The target is the virus tail fibre assembly protein (lambda gpK) from Pseudomonas.

Target sequence: MNVFAEVGGNQQQIGGDCPEGWIVMTDARPDGEDTLDYVARSDGTWVIDSRIIRERSVRVEIDWQAAEMALIADQLIAIEDDDPSALPGTDRQWRDYRTKVRAWKDGAEHYPDSAFRPVQPG

Starting antibody Fv, each chain numbered sequentially: VH: QVQLQESGPGLVKPSQTLSLTCTVSAYSISSGPGWNWIRQHPGKGLEWIGYIVLNGKTFYNPSLKSRVTISRDTSKNQFSLKLSSVTAADTAVYYCARRGPLLILDSWGQGTTLTVSS VL: DIQMTQSPSSLSASVGDRVTITCRASQNIDYAVAWYQQKPGKVPKPLIYSASFLQSGVPSRFSGSGSGTDFTLTISSLQPEDVATYFCHQDYDPHETFGAGTKLELK

Predicted starting complex, target first:
């Protein structure tokens, strides 16, 4: 049973006649959570699309940064108020962390790899 | 985990056909996206020779295309390189390597030296 | 065919130095660059894929950057075990090309 795809796309057709401009693939697109990250390569193989992965990673890091900046703002207020729910760390440590989180953007070393995010005080 | 091992004659006379085999273990050759041959001339950089994919399609370095054949034997979990009409310029260490889905050569054989000498 | 122009061809640096190696592609290849390390007498080992993502087990002092035609490998603080030849590699589709390599030595 043949699998067809358009080069650069992640859509596949299983069976039937090859659509115009499509190619015969060596196998079906891999299953799993990352199935939509695969695109058809002109050699008939499915490969992880670095552009999609990077764009998704950047979006994730932007969302994380926004949420983390809000958390830091609340934490600095909690520290000032002597709120017992404040997370560990001094005012200075949290302000330094804020600076690192603000700089966590395109151009930062390893960005957008989430394994290299700035680490909370504590 | 996946292991690749080159085997071949070591020495070949000019004008003959060089024949190398890569034996893959702990991974099925039918599962990988690309199976590559790369060579490195003495004291020089890496030169891509070509690769084969599951359905038997091959892709070759244009400078070598007229002399290169890459094939596979899935029953032996092997893929092979033939380079015809060799000269001293083909003396090199030959590597086989797997191209993973992230477009990186993530597993390499140890390399085998092939010398072309009269 | 896509050419990868790698520079410098050789480099000497001291432990702790920041080291930068560059590659330029003859055409736009998006992020389709990998970097490999080959220590003396050893087989090449992958370091970076898709221009900037670190391969598992590679020390974080290694980083990659760039897109399109200009790509950089950086070692933030050189260590003695980083003595090697470094190669950039493109696999845009379907013909692959390596850069000529950069031999990195300790002063």
């Amino acid at each position: 049973m043949n699998v067809f795809a358009e080069v650069g796309g992640n859509q596949q057709q299983i069976g039937g006649d090859c659509p115009e401009g499509w190619i015969v693939m060596t196998d079906a697109r891999p299953d799993g959570e990352d199935t939509l990250d695969y695109v058809a390569r002109s050699d008939g193989t499915w490969v992880i699309d670095s552009r999609i992965i990077r764009e998704r990673s950047v979006r994730v890091e932007i969302d994380w940064q926004a949420a983390e900046m809000a958390l830091i703002a609340d934490q600095l207020i909690a520290i000032e108020d002597d709120d017992p729910s404040a997370l560990p760390g001094t005012d200075r440590q949290w302000r330094d962390y804020r600076t690192k989180v603000r700089a966590w953007k395109d151009g930062a070393e390893h960005y957008p790899d989430s394994a290299f995010r700035p680490v909370q005080p504590g | 985990q996946v292991q690749l091992q080159e085997s071949g004659p070591g020495l070949v006379k000019p004008s003959q056909t060089l024949s190398l085999t890569c034996t893959v273990s702990a991974y099925s050759i039918s599962s990988g996206p690309g199976w590559n041959w790369i060579r490195q001339h003495p004291g020089k950089g890496l030169e891509w020779i070509g690769y084969i994919v599951l359905n038997g399609k091959t892709f070759y370095n244009p400078s070598l295309k007229s002399r290169v054949t890459i094939s596979r034997d899935t029953s032996k979990n092997q893929f092979s390189l033939k380079l015809s009409s060799v000269t001293a310029a083909d003396t090199a260490v030959y590597y086989c390597a797997r191209r993973g889905p992230l477009l990186i050569l993530d597993s390499w054989g140890q390399g085998t030296t092939l010398t072309v000498s009269s | 065919d896509i050419q990868m122009t790698q520079s410098p061809s050789s480099l000497s640096a001291s432990v702790g130095d920041r080291v930068t190696i560059t590659c330029r592609a003859s055409q736009n290849i998006d992020y389709a660059v990998a970097w490999y390390q080959q220590k003396p007498g050893k087989v090449p080992k992958p370091l970076i894929y898709s221009a900037s993502f670190l391969q598992s087990g590679v020390p974080s002092r290694f980083s990659g950057s760039g897109s399109g035609t200009d790509f950089t490998l950086t070692i933030s603080s050189l260590q003695p075990e980083d003595v090697a030849t470094y190669f950039c590699h493109q696999d845009y589709d379907p013909h692959e090309t390596f850069g000529a390599g950069t031999k990195l030595e300790l002063k």

All structures and effects described here are computed, and real binding may differ.

The first design changes heavy valine 53 to isoleucine, phenylalanine 59 to leucine, proline 101 to glycine and leucine 102 to phenylalanine. The original residues contact target Asp43 and Thr45 (positions 53 and 59 between them) and Ile48 (101 and 102). Against the parent sequence, here the starting antibody, predicted binding is far inferior. No reliable complex emerges, possibly because both patches are reshaped together.

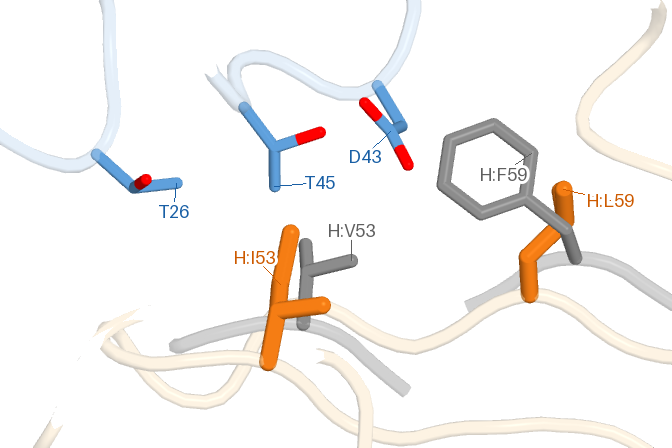
Heavy valine 53 to isoleucine and phenylalanine 59 to leucine near target Thr26, Asp43 and Thr45, with old side chains gray, new ones orange and target residues blue. Dashes in these pictures mark polar contacts in a single prediction; only those that persist from model to model count as bonds in the text.

Design 2 changes heavy leucine 54 to isoleucine, heavy phenylalanine 59 to arginine and light serine 52 to glutamine, at sites touching target Thr26, Asp43 and Arg54, respectively. The modelled interaction is greatly weakened. Its geometry is uncertain, but glutamine may be too long to reproduce the serine's hydrogen bond.

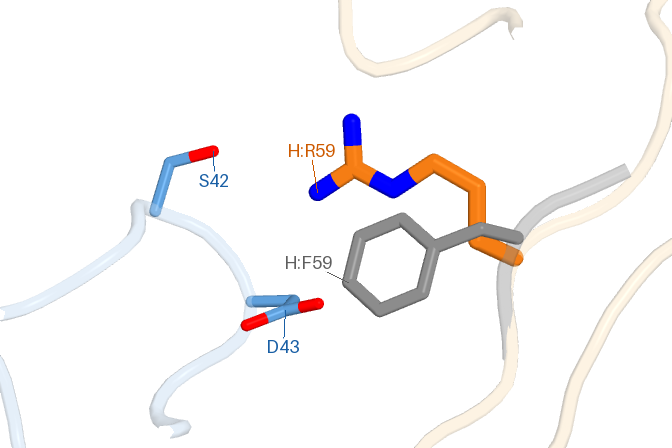
Heavy phenylalanine 59 to arginine, overlaid on the parent pose, with target Ser42 and Asp43.

Design 3 changes heavy arginine 99 to serine, heavy proline 101 to threonine and light aspartate 93 to tyrosine. The arginine forms a salt bridge with target Asp43 and a hydrogen bond with Thr45, the proline meets Ile48, and the aspartate grazes Arg41. Expected binding is much worse than the parent's. The antibody cannot be placed reliably, perhaps because serine lacks arginine's reach and charge.

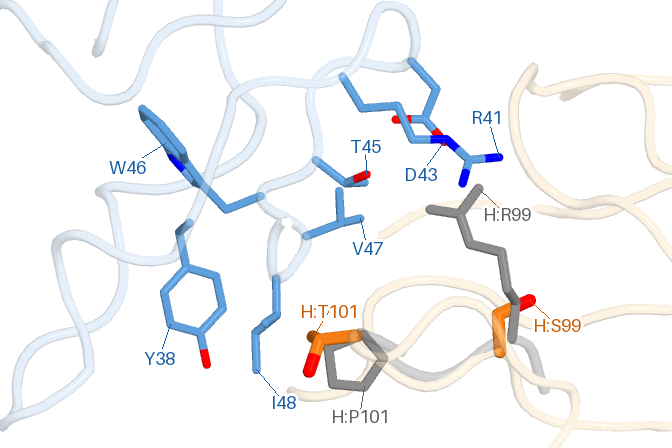
Heavy arginine 99 to serine and proline 101 to threonine, with target Asp43, Thr45 and Ile48.

Design 4 changes heavy proline 33 to aspartate, glycine 100 to asparagine and leucine 102 to lysine. The proline rests on target Thr45 and the leucine on Ile48, while the glycine has no stable partner. This set is predicted to outperform the parent sequence and replaces it. Heavy Asp33 only brushes Thr45, and heavy Lys102 still meets Ile48. The benefit may be indirect, since heavy Lys57 now reaches target Asp43 and the Ser42 backbone.

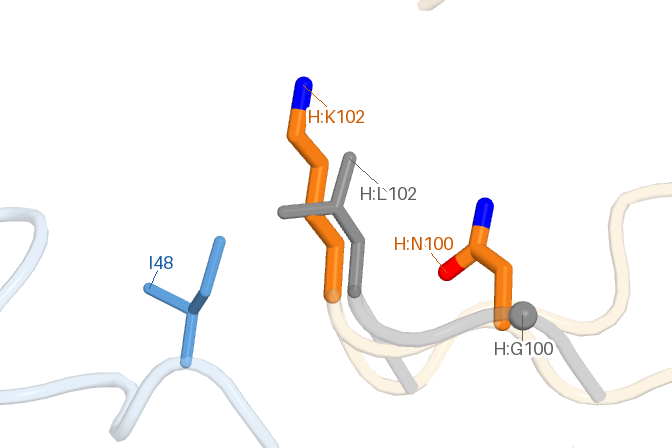
Heavy leucine 102 to lysine and glycine 100 to asparagine, with target Ile48.

Design 5 changes heavy glycine 32 to leucine, light serine 50 to aspartate and light phenylalanine 53 to asparagine. The glycine skims target Thr26 and Thr45, the serine skims Ser50 and Ile53, and the phenylalanine covers Ile53, Ser57 and Pro112. These substitutions appear to impair modelled binding severely. No dependable pose results, plausibly through crowding at the glycine site or loss of the aromatic cover.

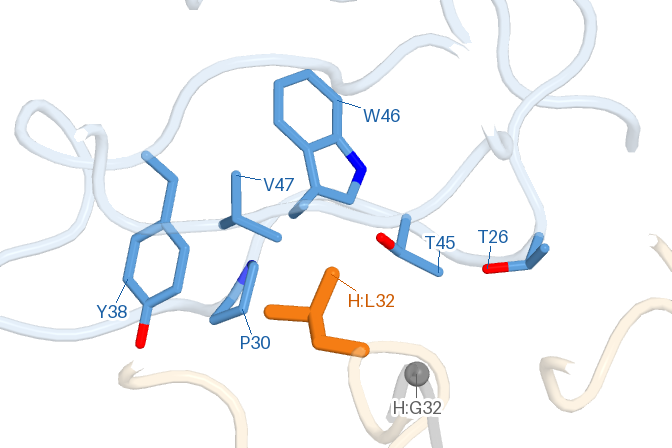
Heavy glycine 32 to leucine, overlaid on the parent pose, with target Thr26, Tyr38 and Thr45.

Design 6 changes heavy asparagine 100 to glycine, lysine 102 to leucine and isoleucine 104 to proline, plus light glutamate 96 to glutamine. Only the lysine steadily touches the target, at Ile48. Predicted binding is inferior to the parent's. Heavy Leu102 adds target Ile53, but the heavy Lys57 contacts and the heavy Arg99 salt bridge disappear, suggesting a shift in CDR-H3.

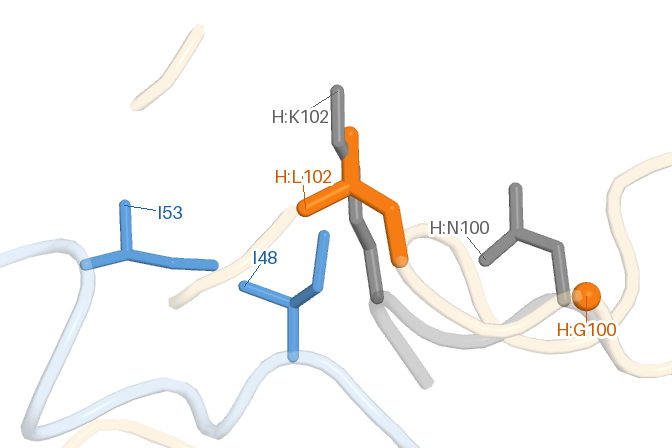
Heavy lysine 102 to leucine and asparagine 100 to glycine, with target Ile48 and Ile53.

Design 7 changes heavy tyrosine 51 to alanine, along with light tyrosine 31 to leucine, aspartate 91 to glutamate and proline 94 to leucine. The heavy tyrosine hydrogen-bonds to target Asp43, and the light tyrosine lies along Ser50, Arg51 and Arg54. The aspartate pairs with target Arg41, which the proline grazes. The computed interaction is sharply weakened. Placement becomes uncertain, possibly because alanine cannot supply the bond to Asp43.

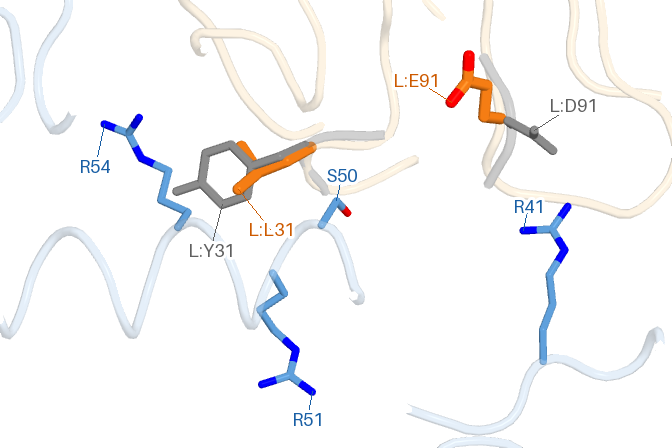
Light tyrosine 31 to leucine and aspartate 91 to glutamate, overlaid on the parent pose, with target Arg41, Arg51 and Arg54.

Design 8 changes heavy arginine 99 to lysine, light serine 50 to aspartate and light aspartate 93 to glutamate. The arginine bonds to target Asp43 and Thr45, the serine skims Ser50 and Ile53, and the aspartate's backbone bonds to Arg41. Expected binding is worse than the parent's. Light Glu93 gains hydrogen bonds to target Ser42, but heavy Lys99 loses both of the arginine's bonds while remaining near the positive Arg41. Charge alone seems insufficient without the branched guanidinium group.

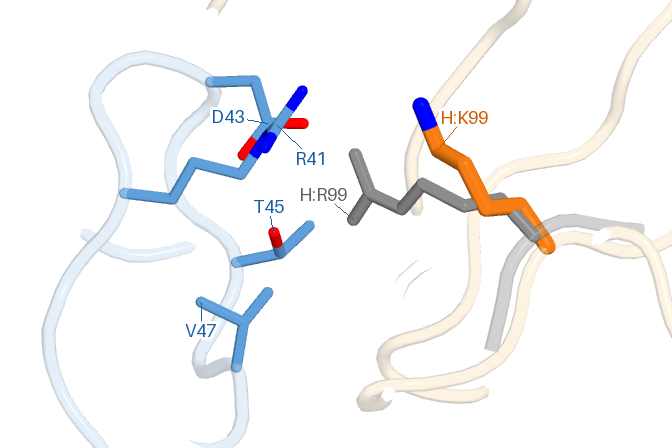
Heavy arginine 99 to lysine, with target Arg41, Asp43 and Thr45.

Design 9 changes heavy tyrosine 51 to glycine, heavy phenylalanine 59 to isoleucine and light tyrosine 31 to proline. The heavy residues flank target Asp43, and the light tyrosine lies against the helix bearing Arg51 and Arg54. The set is predicted to underperform the parent sequence by a wide margin. The complex is poorly defined, probably reflecting the loss of aromatic surface at both patches.

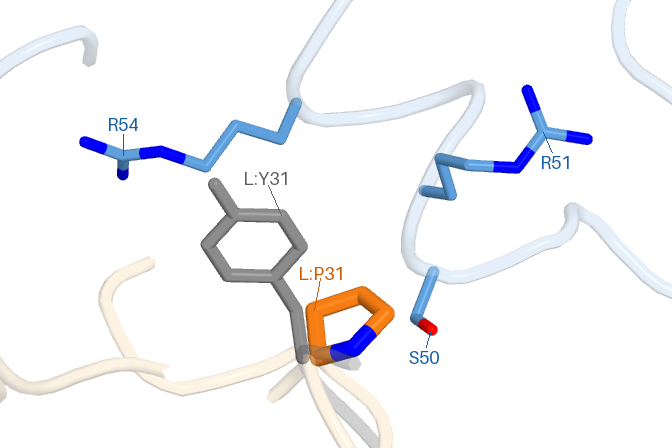
Light tyrosine 31 to proline, overlaid on the parent pose, with target Ser50, Arg51 and Arg54.

Design 10 changes heavy proline 101 to lysine, light alanine 32 to threonine and light glutamine 55 to leucine. The proline touches target Tyr38 and bonds backbone to backbone with Ile48, the alanine grazes Ser50, and the glutamine has no steady partner. The substitutions appear to improve modelled binding and are carried forward. Heavy Lys101 keeps the proline's contacts and reaches target Pro30 and Asp27, forming a salt bridge with the latter. Its length and charge are a likely, though not isolated, cause.

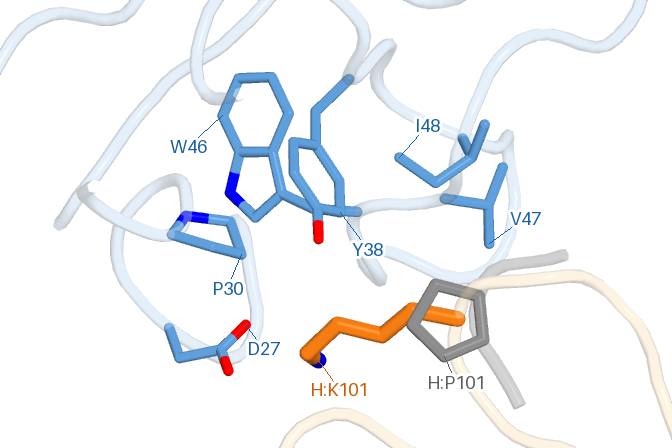
Heavy proline 101 to lysine, with target Asp27, Pro30, Tyr38 and Ile48.

Design 11 changes heavy tyrosine 51 to proline, heavy lysine 102 to tyrosine and light aspartate 93 to serine. These sites respectively bond to target Asp43, graze Ile48, and engage Arg41 and Ser42. Against the parent sequence, predicted binding is far inferior. Heavy Tyr102 settles against target Ile48 and Ile53, but heavy Pro51 loses Asp43 and light Ser93 loses Ser42. The added nonpolar contact apparently cannot offset the missing hydrogen bonds.

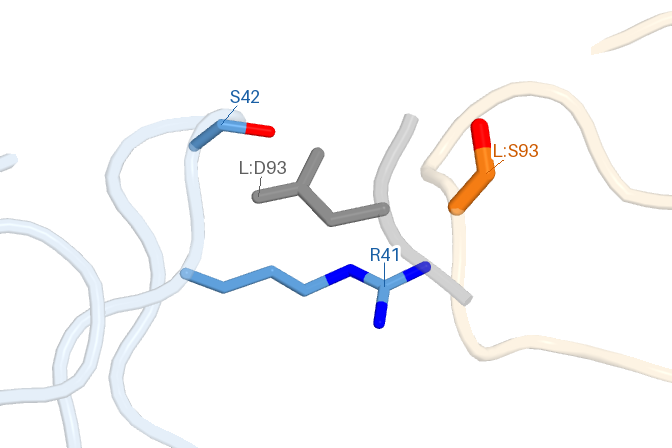
Light aspartate 93 to serine, with target Arg41 and Ser42.

Design 12 changes light tyrosine 31 to leucine, aspartate 91 to serine and proline 94 to alanine. The tyrosine meets target Ser50 and Arg54, the aspartate pairs with Arg41, and the proline skims Arg41 and Ser42. The computed interaction is roughly preserved, and the parent is retained. Light Leu31 still covers the helix, and light Ser91 keeps a backbone bond to Arg41. The lost salt bridge may be dispensable, or offset by a new one between light Arg18 and target Glu109.

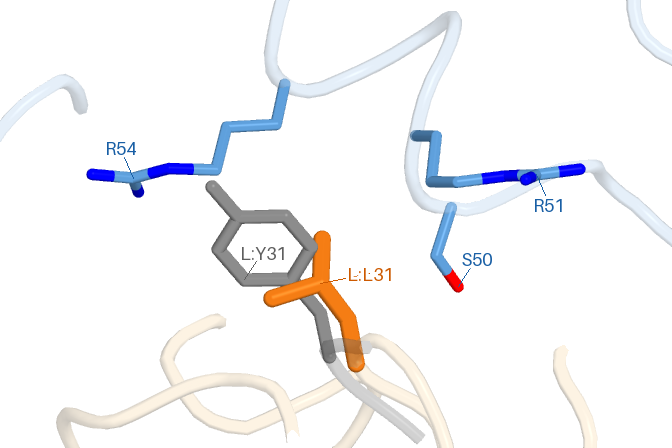
Light tyrosine 31 to leucine, with target Ser50, Arg51 and Arg54.

Design 13 changes heavy glycine 34 to alanine, tyrosine 51 to histidine and leucine 54 to glycine, plus light glutamate 96 to isoleucine. The tyrosine bonds to target Asp43, the leucine grazes Thr26, and the others lack stable partners. Expected binding is better than the parent's, and this becomes the new parent sequence. Heavy His51, also a ring that can donate a hydrogen bond, preserves the Asp43 interaction. The contacts do not explain the gain.

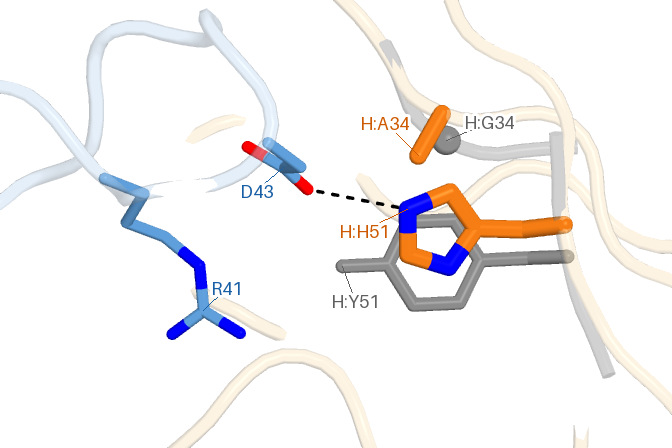
Heavy tyrosine 51 to histidine and glycine 34 to alanine, with target Arg41 and Asp43.

Design 14 changes heavy histidine 51 to arginine, arginine 99 to aspartate and leucine 103 to glutamine, plus light proline 94 to glutamine. The histidine and arginine hold target Asp43, the leucine rests on Arg41 and Val47, and the proline skims Arg41 through Asp43. This set falls far below the parent in the prediction. Heavy Arg51 takes over the salt bridge but sits near the like-charged Arg41, and heavy Asp99 leaves Asp43 and Thr45. New hydrogen bonds from light Gln94 seemingly cannot compensate.

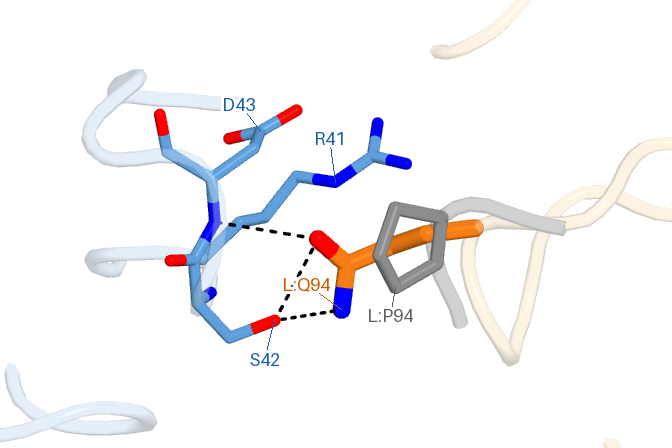
Light proline 94 to glutamine, with target Arg41, Ser42 and Asp43.

Design 15 changes light leucine 54 to methionine, aspartate 91 to tryptophan and aspartate 93 to tyrosine. The leucine touches target Phe116, and both aspartates engage Arg41. The substitutions appear to impair modelled binding greatly. Light Met54 adds target His110 and the backbone bonds to Arg41 persist, but the salt bridge is lost. Since serine at light 91 is tolerated in design 12, added bulk or removal of both charges may be responsible.

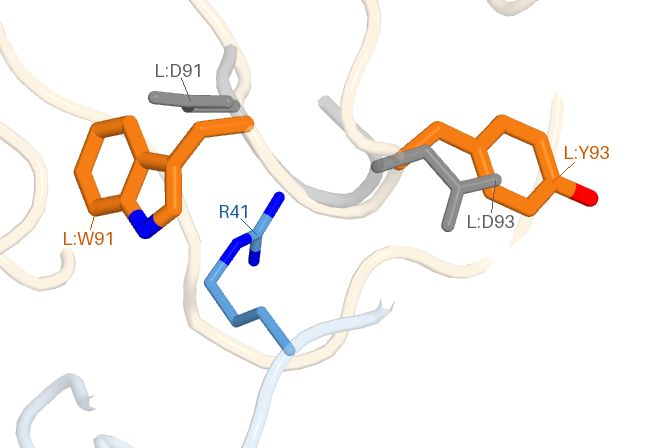
Light aspartate 91 to tryptophan and aspartate 93 to tyrosine, with target Arg41.

Design 16 changes heavy glycine 32 to serine, asparagine 55 to isoleucine and lysine 101 to isoleucine. The glycine's backbone bonds to target Asp27, the asparagine touches Thr26, and the lysine spans Pro30, Tyr38 and Ile48. Predicted binding is inferior to the parent's. Heavy Ile55 keeps Thr26, but heavy Ser32 loses the Asp27 bond and the shorter heavy Ile101 misses Pro30, probably loosening the hold on this target loop.

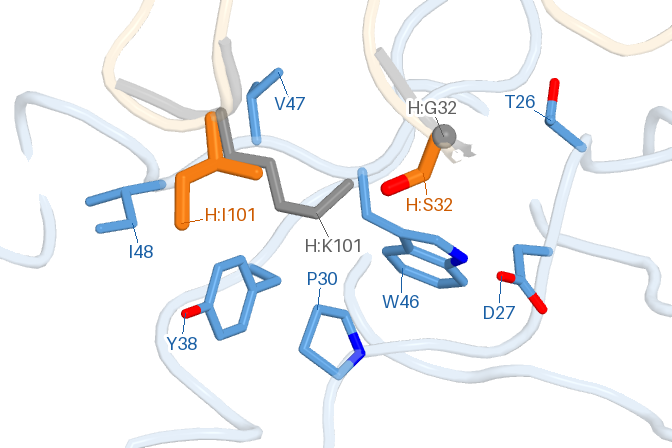
Heavy lysine 101 to isoleucine and glycine 32 to serine, with target Asp27, Pro30, Tyr38 and Ile48.

Design 17 changes heavy valine 53 to leucine, heavy leucine 103 to phenylalanine and light asparagine 28 to glycine. The valine sits among target Thr26, Asp43 and Thr45, the leucine meets Arg41 and Val47, and the asparagine has no steady partner. The modelled interaction is greatly weakened. No trustworthy pose is obtained, perhaps because the heavy sites cannot accommodate larger side chains.

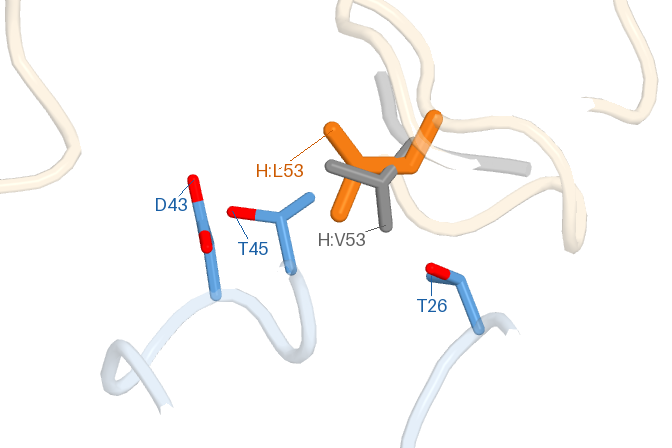
Heavy valine 53 to leucine, with target Thr26, Asp43 and Thr45.

Design 13, which includes the substitutions of designs 4 and 10, is best overall, with a confidently modelled interface and far better predicted binding than the starting antibody.

Final sequence: VH: QVQLQESGPGLVKPSQTLSLTCTVSAYSISSGDAWNWIRQHPGKGLEWIGHIVGNGKTFYNPSLKSRVTISRDTSKNQFSLKLSSVTAADTAVYYCARRNKKLILDSWGQGTTLTVSS VL: DIQMTQSPSSLSASVGDRVTITCRASQNIDYTVAWYQQKPGKVPKPLIYSASFLLSGVPSRFSGSGSGTDFTLTISSLQPEDVATYFCHQDYDPHITFGAGTKLELK

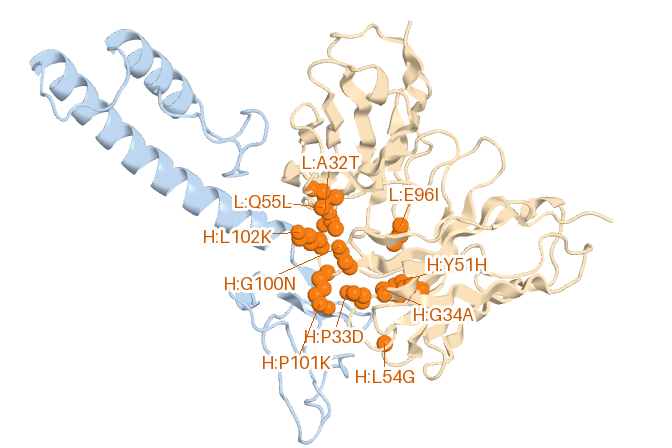
The final complex, with the target pale blue, the antibody pale orange and side chains differing from the start as orange spheres.

Because substitutions come in groups, the preferences at individual positions are inferred. Around target Asp43 and Thr45, the predictions favor arginine at heavy 99, a hydrogen-bonding ring (histidine or tyrosine) at heavy 51, compact valine at heavy 53 and phenylalanine at heavy 59. Toward target Asp27, Pro30 and Tyr38, they favor glycine at heavy 32 and a long lysine at heavy 101, whose backbone bonds to target Ile48. Target Arg41 is suited by leucine at heavy 103 and small polar or acidic residues at light 91 and 93. Along the target helix from Ser50 to Ser57, the favored arrangement keeps light Asp30 paired with Arg51, tyrosine or leucine at light 31, serine at light 50 and 52, and phenylalanine at light 53.

The predictions argue against enlarging heavy 32, 53 or 103, placing aromatic residues at light 91 and 93, and trading the bonds to target Asp43 for extra contact elsewhere.